# Fitting a nanobody to a greasy patch among charged residues

A site that mixes hydrocarbon side chains with lysines and amides poses a chemical problem: a binder must cover the greasy surface without stranding polar groups away from water. The target here was such a case, a polymerase beta nucleotidyltransferase domain-containing protein from the Patescibacteria group, possibly a single domain of it. All structures and binding effects were model predictions, and experiments might show otherwise.

Target: MLNKNIIGQINKIVFRFLDPKRDKVFIFGSRASDKAMKFSDIDIGIETKRKIRGSTIEEIKELFEESDIPYTVDVVDFSDVSDKFKKVAKQKVIYLN

Starting nanobody, the first lead: QVQLQESGGGLVQPGGSLRLSCTASESLDSLYVLGWYRQISGKERELVARINTIIDFIDYSDSVKGRFTITRDNTKNTVYLQMNSLKRGDTAVYYCNAIGFERGDLEQIWGQGTQVTVSS

The predicted pose of the binder on its target:
Amino acid sequence: MLNKNIIGQINKIVFRFLDPKRDKVFIFGSRASDKAMKFSDIDIGIETKRKIRGSTIEEIKELFEESDIPYTVDVVDFSDVSDKFKKVAKQKVIYLN
Amino acid sequence: QVQLQESGGGLVQPGGSLRLSCTASESLDSLYVLGWYRQISGKERELVARINTIIDFIDYSDSVKGRFTITRDNTKNTVYLQMNSLKRGDTAVYYCNAIGFERGDLEQIWGQGTQVTVSS
Repeated sequence: MLNKNIIGQINKIVFRFLDPKRDKVFIFGSRASDKAMKFSDIDIGIETKRKIRGSTIEEIKELFEESDIPYTVDVVDFSDVSDKFKKVAKQKVIYLN
Repeated sequence: QVQLQESGGGLVQPGGSLRLSCTASESLDSLYVLGWYRQISGKERELVARINTIIDFIDYSDSVKGRFTITRDNTKNTVYLQMNSLKRGDTAVYYCNAIGFERGDLEQIWGQGTQVTVSS
């Protein structure tokens, strides 16, 4: 279950590496819908005009794995996905910023 | 469940100003994100301004930067949108939005909307 403490940790982890002025960060997939599945992973999307190194994405994922967040957190750089994927994934999103 | 009540919409001439208010039924401190969206007739709902209360970040759409200001007053559980230098293209229904928590999950909360019409 997502609560304020978990969302707080997600914000602190992602914005340690990302810049809220330049990078859009959002929750997508089942957790963004009104009928989120309780055992679904958390999917974090990043959409930005600047180049984000793959090592940065891996560092963010590592911090999520090391956290006490009780869910698997996936991180997706939307500059690396197809336009078809973007269209489907962004039908329902919750922006962090 | 948190409820949001908008007020302050109306008819204004180009170049004029208007202040929208959104009062929450609970403390604003229990809400994660506070914001304003608008829907221009025939278009999808779009962001106007948003506060992320965890990182203290305010995001404005490019179309309103420098003209609109989002603020909040925690003692009144109210979020404001000060709209200056209004243009005909700002005509829309403006919606208050918050993200809160319901049954251990995130929930988007919307007000009923308030009409802003910029016309001479």

Numbering is sequential along each chain, with no antibody scheme. Every mutation was made in the nanobody, and each mutant was built from and compared with the current lead.

## 1. F101K

Phe101 in CDR3 lay against the target's Leu2, Asn3, Lys4 and Ile7. With lysine there, computed binding went down. No reliable binding arrangement emerged, but a positive charge probably sat poorly among greasy residues and near Lys4.

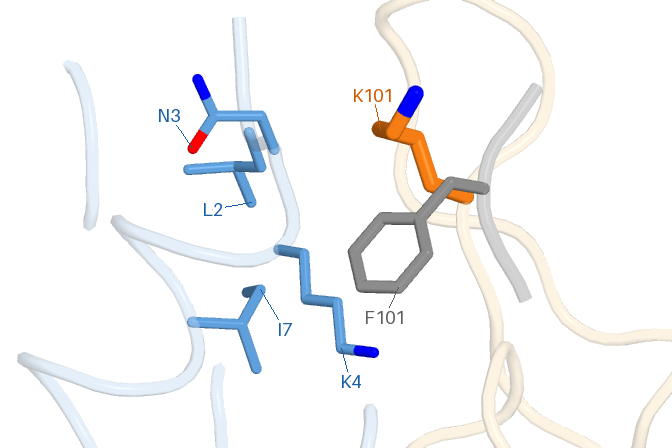
F101K by Leu2, Asn3, Lys4 and Ile7, with the old side chain gray, the new one orange and target residues blue. Only one of the repeated predictions is pictured each time, with dashes for its possible hydrogen bonds; the text counts only contacts that most of the models share.

## 2. V33I

Val33 in CDR1 only grazed the target's Tyr95. Isoleucine was predicted to boost binding, and this mutant became the current lead. Ile33 brushed both Tyr95 and Leu96, while the binder's Phe57 gained contact with Asn97. The extra carbon may have filled a little empty space.

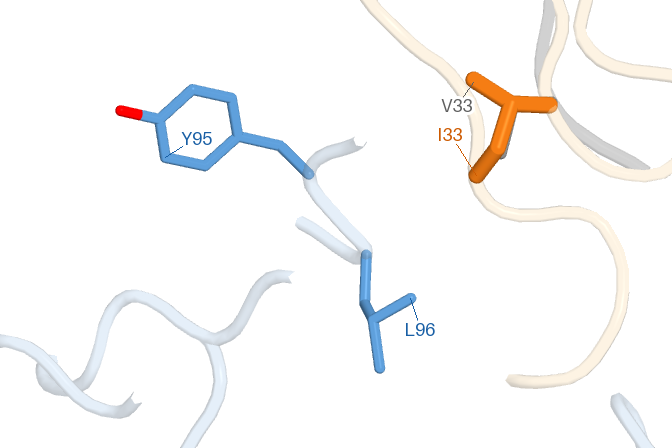
V33I beside the target's Tyr95 and Leu96.

## 3. F57L

Phe57 in CDR2 covered the target's Pro20, Lys21 and Asn97. The leucine mutant was expected to be a weaker binder and was dropped. Leu57 kept Pro20 and Lys21 but lost Asn97, and the binder's Arg50 shifted its contacts. A flat ring probably spanned this surface better.

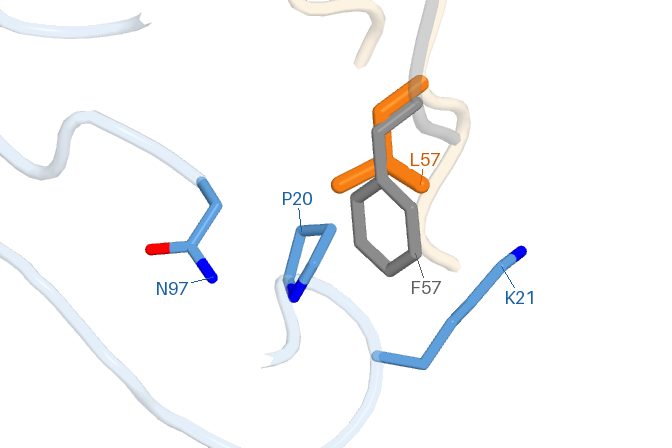
F57L with the target's Pro20, Lys21 and Asn97.

## 4. Y32F

Tyr32 in CDR1 touched the target's Ile7, Asn11 and Leu96 and hydrogen-bonded to Asn11. Removing its hydroxyl was predicted to be advantageous, so Phe32 was carried forward. The ring now rested on Ile7 alone, while neighbouring Ile33 settled onto Leu96. The lost hydrogen bond may not have repaid the cost of taking the hydroxyl out of water.

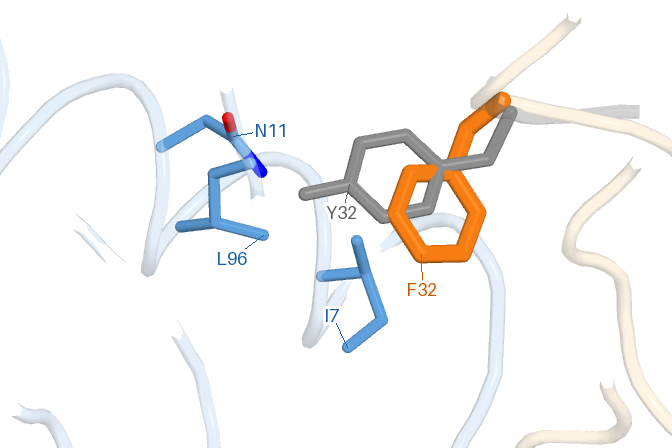
Y32F near the target's Ile7, Asn11 and Leu96.

## 5. F101D

Aspartate replaced Phe101, which still lay along the target's Leu2, Asn3, Lys4 and Ile7. Predicted binding was weaker, and the lead stood. Asp101 made no lasting contact, even with Lys4. Since both charges had fared poorly, the position seemed to need a nonpolar group.

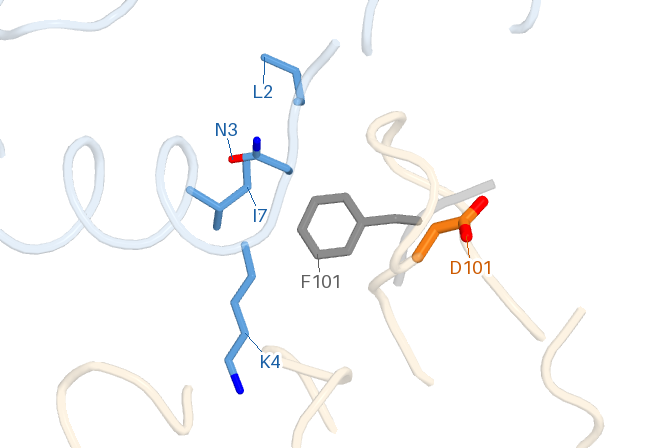
F101D by the target's Leu2, Asn3, Lys4 and Ile7.

## 6. I54H and I55L

In CDR2, Ile54 sat on the target's helix at Ile7, Gly8 and Asn11, and Ile55 met Phe15 and Pro20. Changing them to histidine and leucine was predicted to be severely damaging, and neither was kept. The complex could not be modelled with confidence. A polar ring or altered branching might have spoiled the fit, but their effects were inseparable.

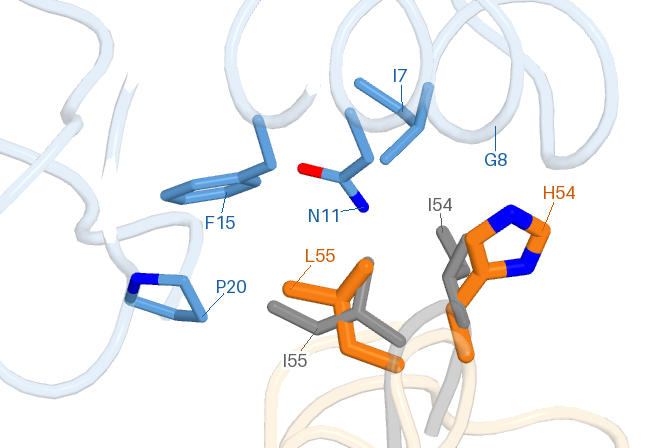
I54H and I55L with the target's Ile7, Gly8, Asn11, Phe15 and Pro20.

## 7. F101V

Valine was placed at Phe101, over the target's Leu2, Asn3, Lys4 and Ile7. Computed binding went up, giving a new lead. Val101 gave up Lys4 but held the rest. Unlike the charged replacements, it offered plain hydrocarbon, and its compact shape probably fitted more easily than the ring.

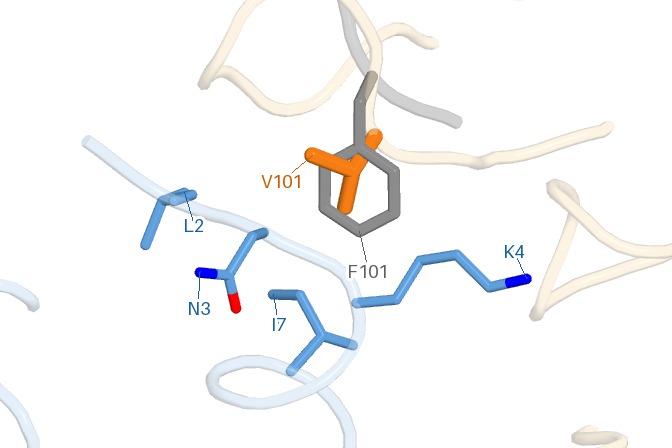
F101V against the target's Leu2, Asn3, Lys4 and Ile7.

## 8. D105E

Asp105 in CDR3 leaned on the target's Met37. Lengthening it to glutamate was predicted to be tolerated, without gain, so aspartate stayed. Glu105 formed a salt bridge with the target's Arg31. Such pairs often add little if exposed, because water already stabilizes both charges.

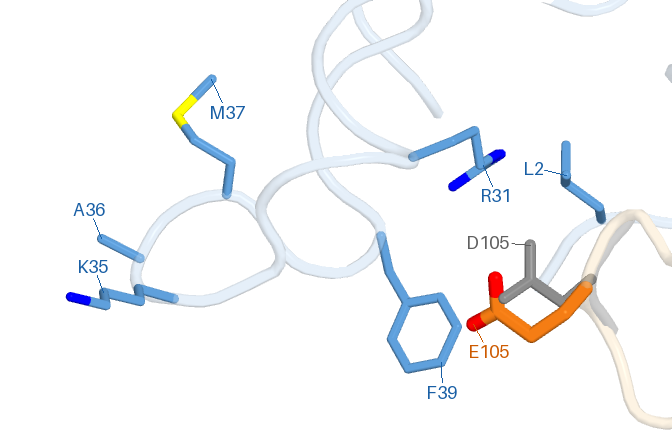
D105E near the target's Arg31 and Met37.

## 9. I55V and L106V

Ile55 contacted the target's Phe15 and Pro20, while Leu106 in CDR3 nestled among Leu2, Ile7, Ile27 and Ile94. Shortening both to valine was predicted to diminish binding sharply, and the mutant was set aside. Val55 exchanged Pro20 for Asn11, and Val106 no longer reached Ile27. The binder's Arg50 also lost Tyr95, and Val101 lost Leu2. Either truncation could have loosened the packing.

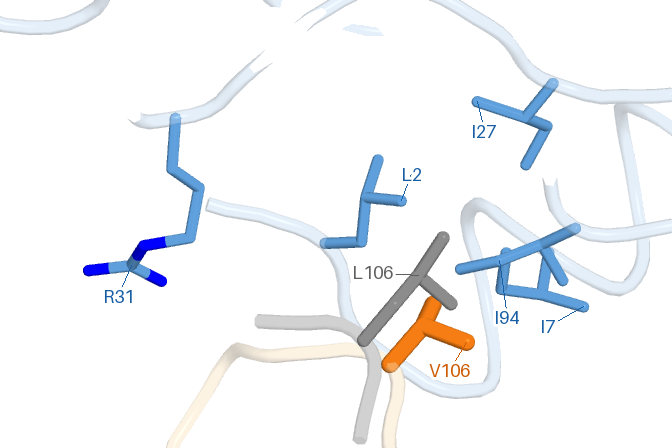
L106V among the target's Leu2, Ile7, Ile27 and Ile94.

## 10. F32Y and D105G

Phe32, on the target's Ile7, reverted to tyrosine, and Asp105, by Met37, became glycine. Predicted binding was much weaker, so the lead was unchanged. Tyr32 touched Lys4 and Ile7 without its former hydrogen bond, and Gly105 skimmed Leu2. The binder's Val101 lost Ile7, and Leu106 lost Ile27. Tyrosine had already been the poorer choice, and glycine may also have slackened CDR3.

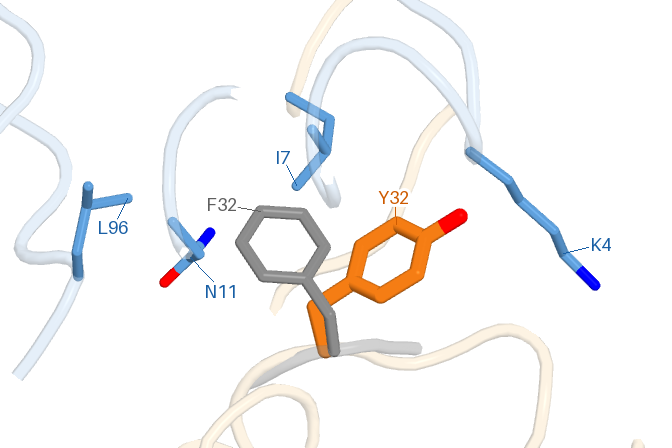
F32Y with the target's Lys4, Ile7, Asn11 and Leu96.

## 11. R50Y

Arg50 in CDR2 lay on the target's Tyr95 and Asn97 and hydrogen-bonded to the Asn97 backbone, close to the like charge of Lys24. With tyrosine, computed binding fell steeply, and arginine was retained. Tyr50 merely touched Asn97. The binder's Phe57 lost Asn97, and Asp59 lost its salt bridge to Lys24. Arginine apparently organized a network worth more than any repulsion cost.

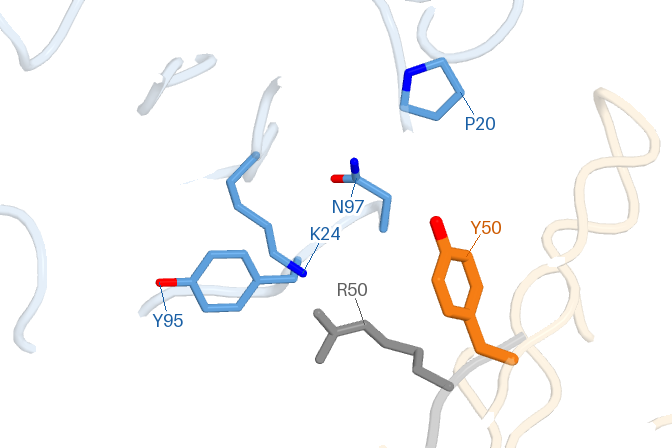
R50Y near the target's Lys24, Tyr95 and Asn97.

## 12. I54T

Ile54 covered the target's Ile7, Gly8, Asn11 and Lys12. Threonine was predicted to be damaging and was not adopted. Thr54 touched only Asn11, and the binder's Val101 lost Ile7. Glycine leaves a hollow on a helix, which the longer, greasier isoleucine probably filled better.

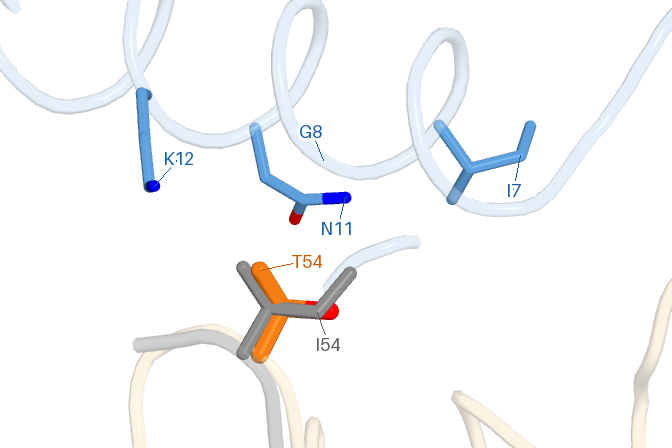
I54T over the target's Ile7, Gly8, Asn11 and Lys12.

## 13. I99V and Q108E

In CDR3, Ile99 rested on the target's Ile94, whereas Gln108 had no regular partner. The mutant with valine and glutamate was expected to be a stronger binder and became the current lead. Val99 still met Ile94, and Glu108 remained unpaired. The contacts did not explain the gain or show which mutation supplied it.

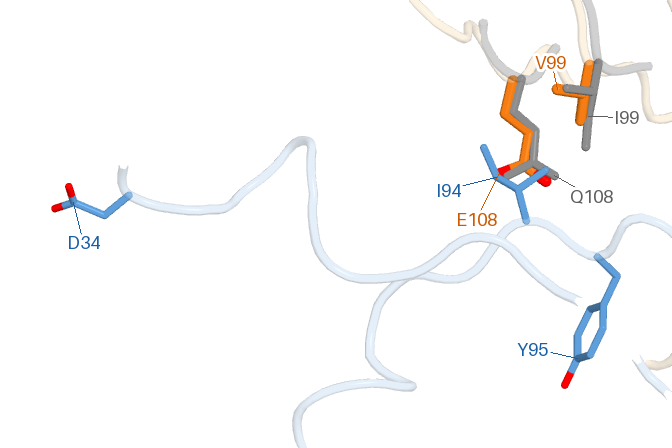
I99V and Q108E with the target's Asp34, Ile94 and Tyr95.

## 14. V99L

Val99, against the target's Ile94, was enlarged to leucine. Computed binding dropped, and valine stayed. Leu99 touched the same residue, so its extra bulk found no new partner. Valine's size or its branching near the backbone may have suited the spot better.

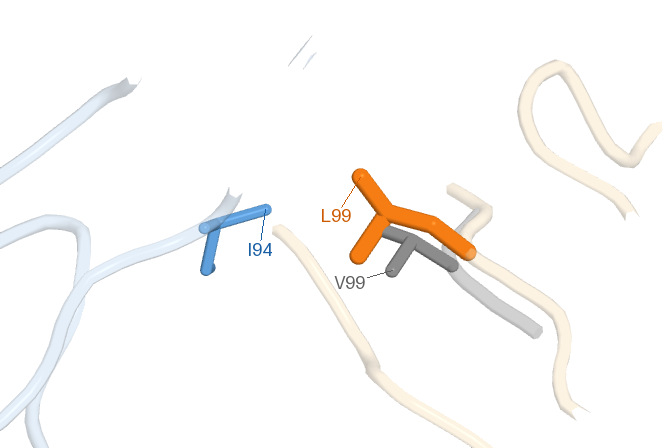
V99L beside the target's Ile94.

## 15. I33V and G104P

Ile33, on the target's Leu96, reverted to valine, and proline replaced Gly104 of CDR3, whose backbone hydrogen-bonded to that of Leu2. The pair was predicted to diminish binding greatly and was discarded. Val33 kept Leu96, but the binder's Phe57 lost Asn97. Pro104 only grazed Met1 and Leu2, without the hydrogen bond. Proline lacks a backbone NH and stiffens a loop, which plausibly compounded the reversal of an earlier gain.

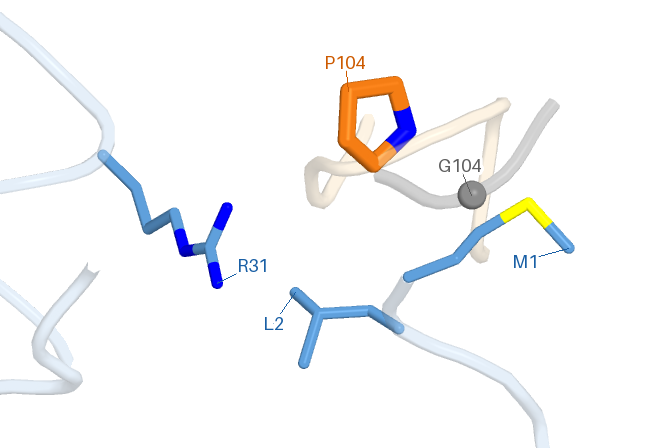
G104P near the target's Met1, Leu2 and Arg31.

## 16. D105E

In the current lead, Asp105 now lay against the target's Arg31 in a salt bridge. Glutamate again left predicted binding about the same and was not carried forward. Glu105 lost the bridge and just brushed Leu2. Making or breaking this ion pair thus seemed to matter little.

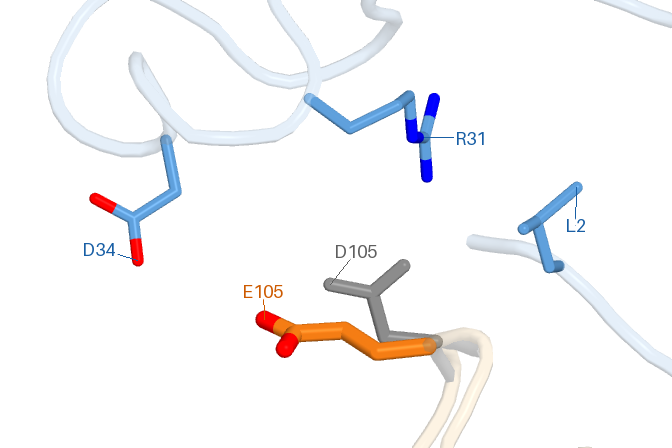
D105E with the target's Leu2, Arg31 and Asp34.

## 17. F57Y

Phe57, across the target's Pro20, Lys21 and Asn97, received a hydroxyl. Tyrosine was predicted to be tolerated but no better, so the lead stood. Tyr57 preserved those contacts and hydrogen-bonded to the Pro20 backbone, while the binder's Glu108 paired with Lys92. The ring seemed to matter more than these polar additions.

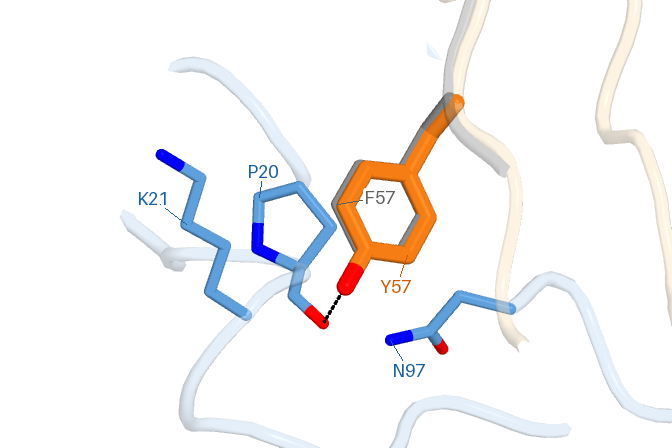
F57Y against the target's Pro20, Lys21 and Asn97.

## 18. I55V and V99Y

Ile55, touching the target's Asn11, Phe15 and Pro20, became valine, and Val99, on Ile94, became tyrosine. This mutant was expected to be a far weaker binder and was dropped. Val55 retained only Phe15, and Tyr99 stayed on Ile94. The binder's Arg50 no longer lay against Asn97, nor Leu106 against Ile27. Lost reach, added bulk or both may have been responsible.

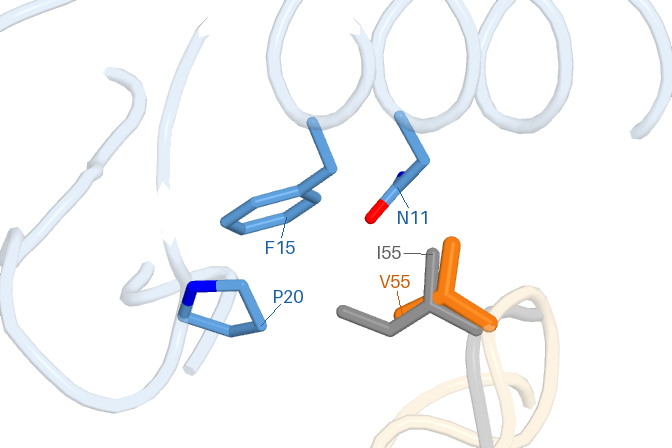
I55V by the target's Asn11, Phe15 and Pro20.

## 19. F32L and N52L

Phe32 rested on the target's Ile7, while Asn52 in CDR2 touched Leu96 and hydrogen-bonded to its backbone and to Asn11. With leucine at both positions, computed binding went down sharply, and neither was kept. Leu32 still met Ile7, but Leu52 only touched Asn97. The binder's Asp59 switched from Lys24 to Lys21, Arg50 lost Tyr95, and Phe57 lost Asn97. Losing the amide's hydrogen bonds was a likely cause, though untested alone.

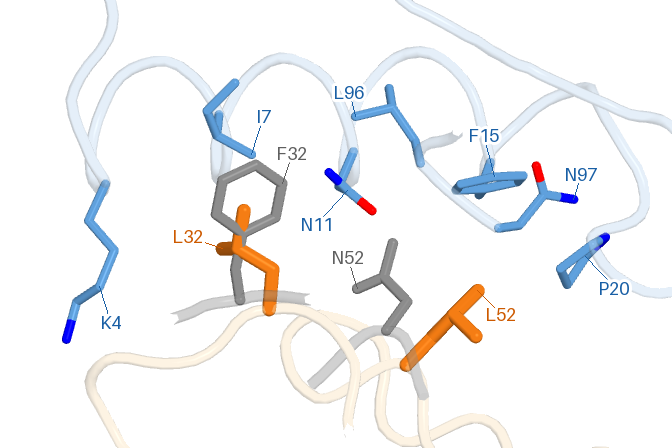
N52L and F32L near the target's Ile7, Asn11, Leu96 and Asn97.

## The final design and what the target wanted

The best design was mutant 13, carrying Y32F, V33I, I99V, F101V and Q108E. Its predicted binding was much stronger than that of the start, and its interface was modelled with confidence.

Final nanobody: QVQLQESGGGLVQPGGSLRLSCTASESLDSLFILGWYRQISGKERELVARINTIIDFIDYSDSVKGRFTITRDNTKNTVYLQMNSLKRGDTAVYYCNAVGVERGDLEEIWGQGTQVTVSS

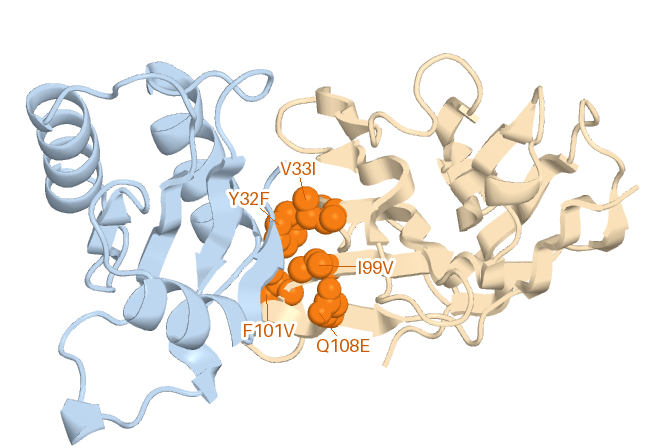
The whole final complex, with the target pale blue, the binder pale orange and side chains that differ from the start as orange spheres.

The predictions favored well-fitted hydrocarbon over the target's greasy patch: Phe32 on Ile7, Ile33 on Leu96, compact Val101 on Leu2 and Ile7, and Val99 rather than leucine on Ile94. They also favored Ile54 over Gly8 and an aromatic ring at binder position 57, over Pro20 and Lys21. Ile55 by Phe15 and Leu106 reaching Ile27 looked worth keeping, although both were changed only in double mutants.

Among polar contacts, the predictions favored Arg50 bonded to the target's Asn97 backbone, with Asp59 paired to Lys24. Double mutants also hinted at the value of Asn52, bridging Asn11 and Leu96, and Gly104, bonded to Leu2. Either acid served at binder position 105. The changes to avoid were a charge at 101, a hydroxyl at 32, a smaller polar residue at 54 and tyrosine at 50. Added salt bridges and hydrogen bonds did not by themselves promise stronger predicted binding.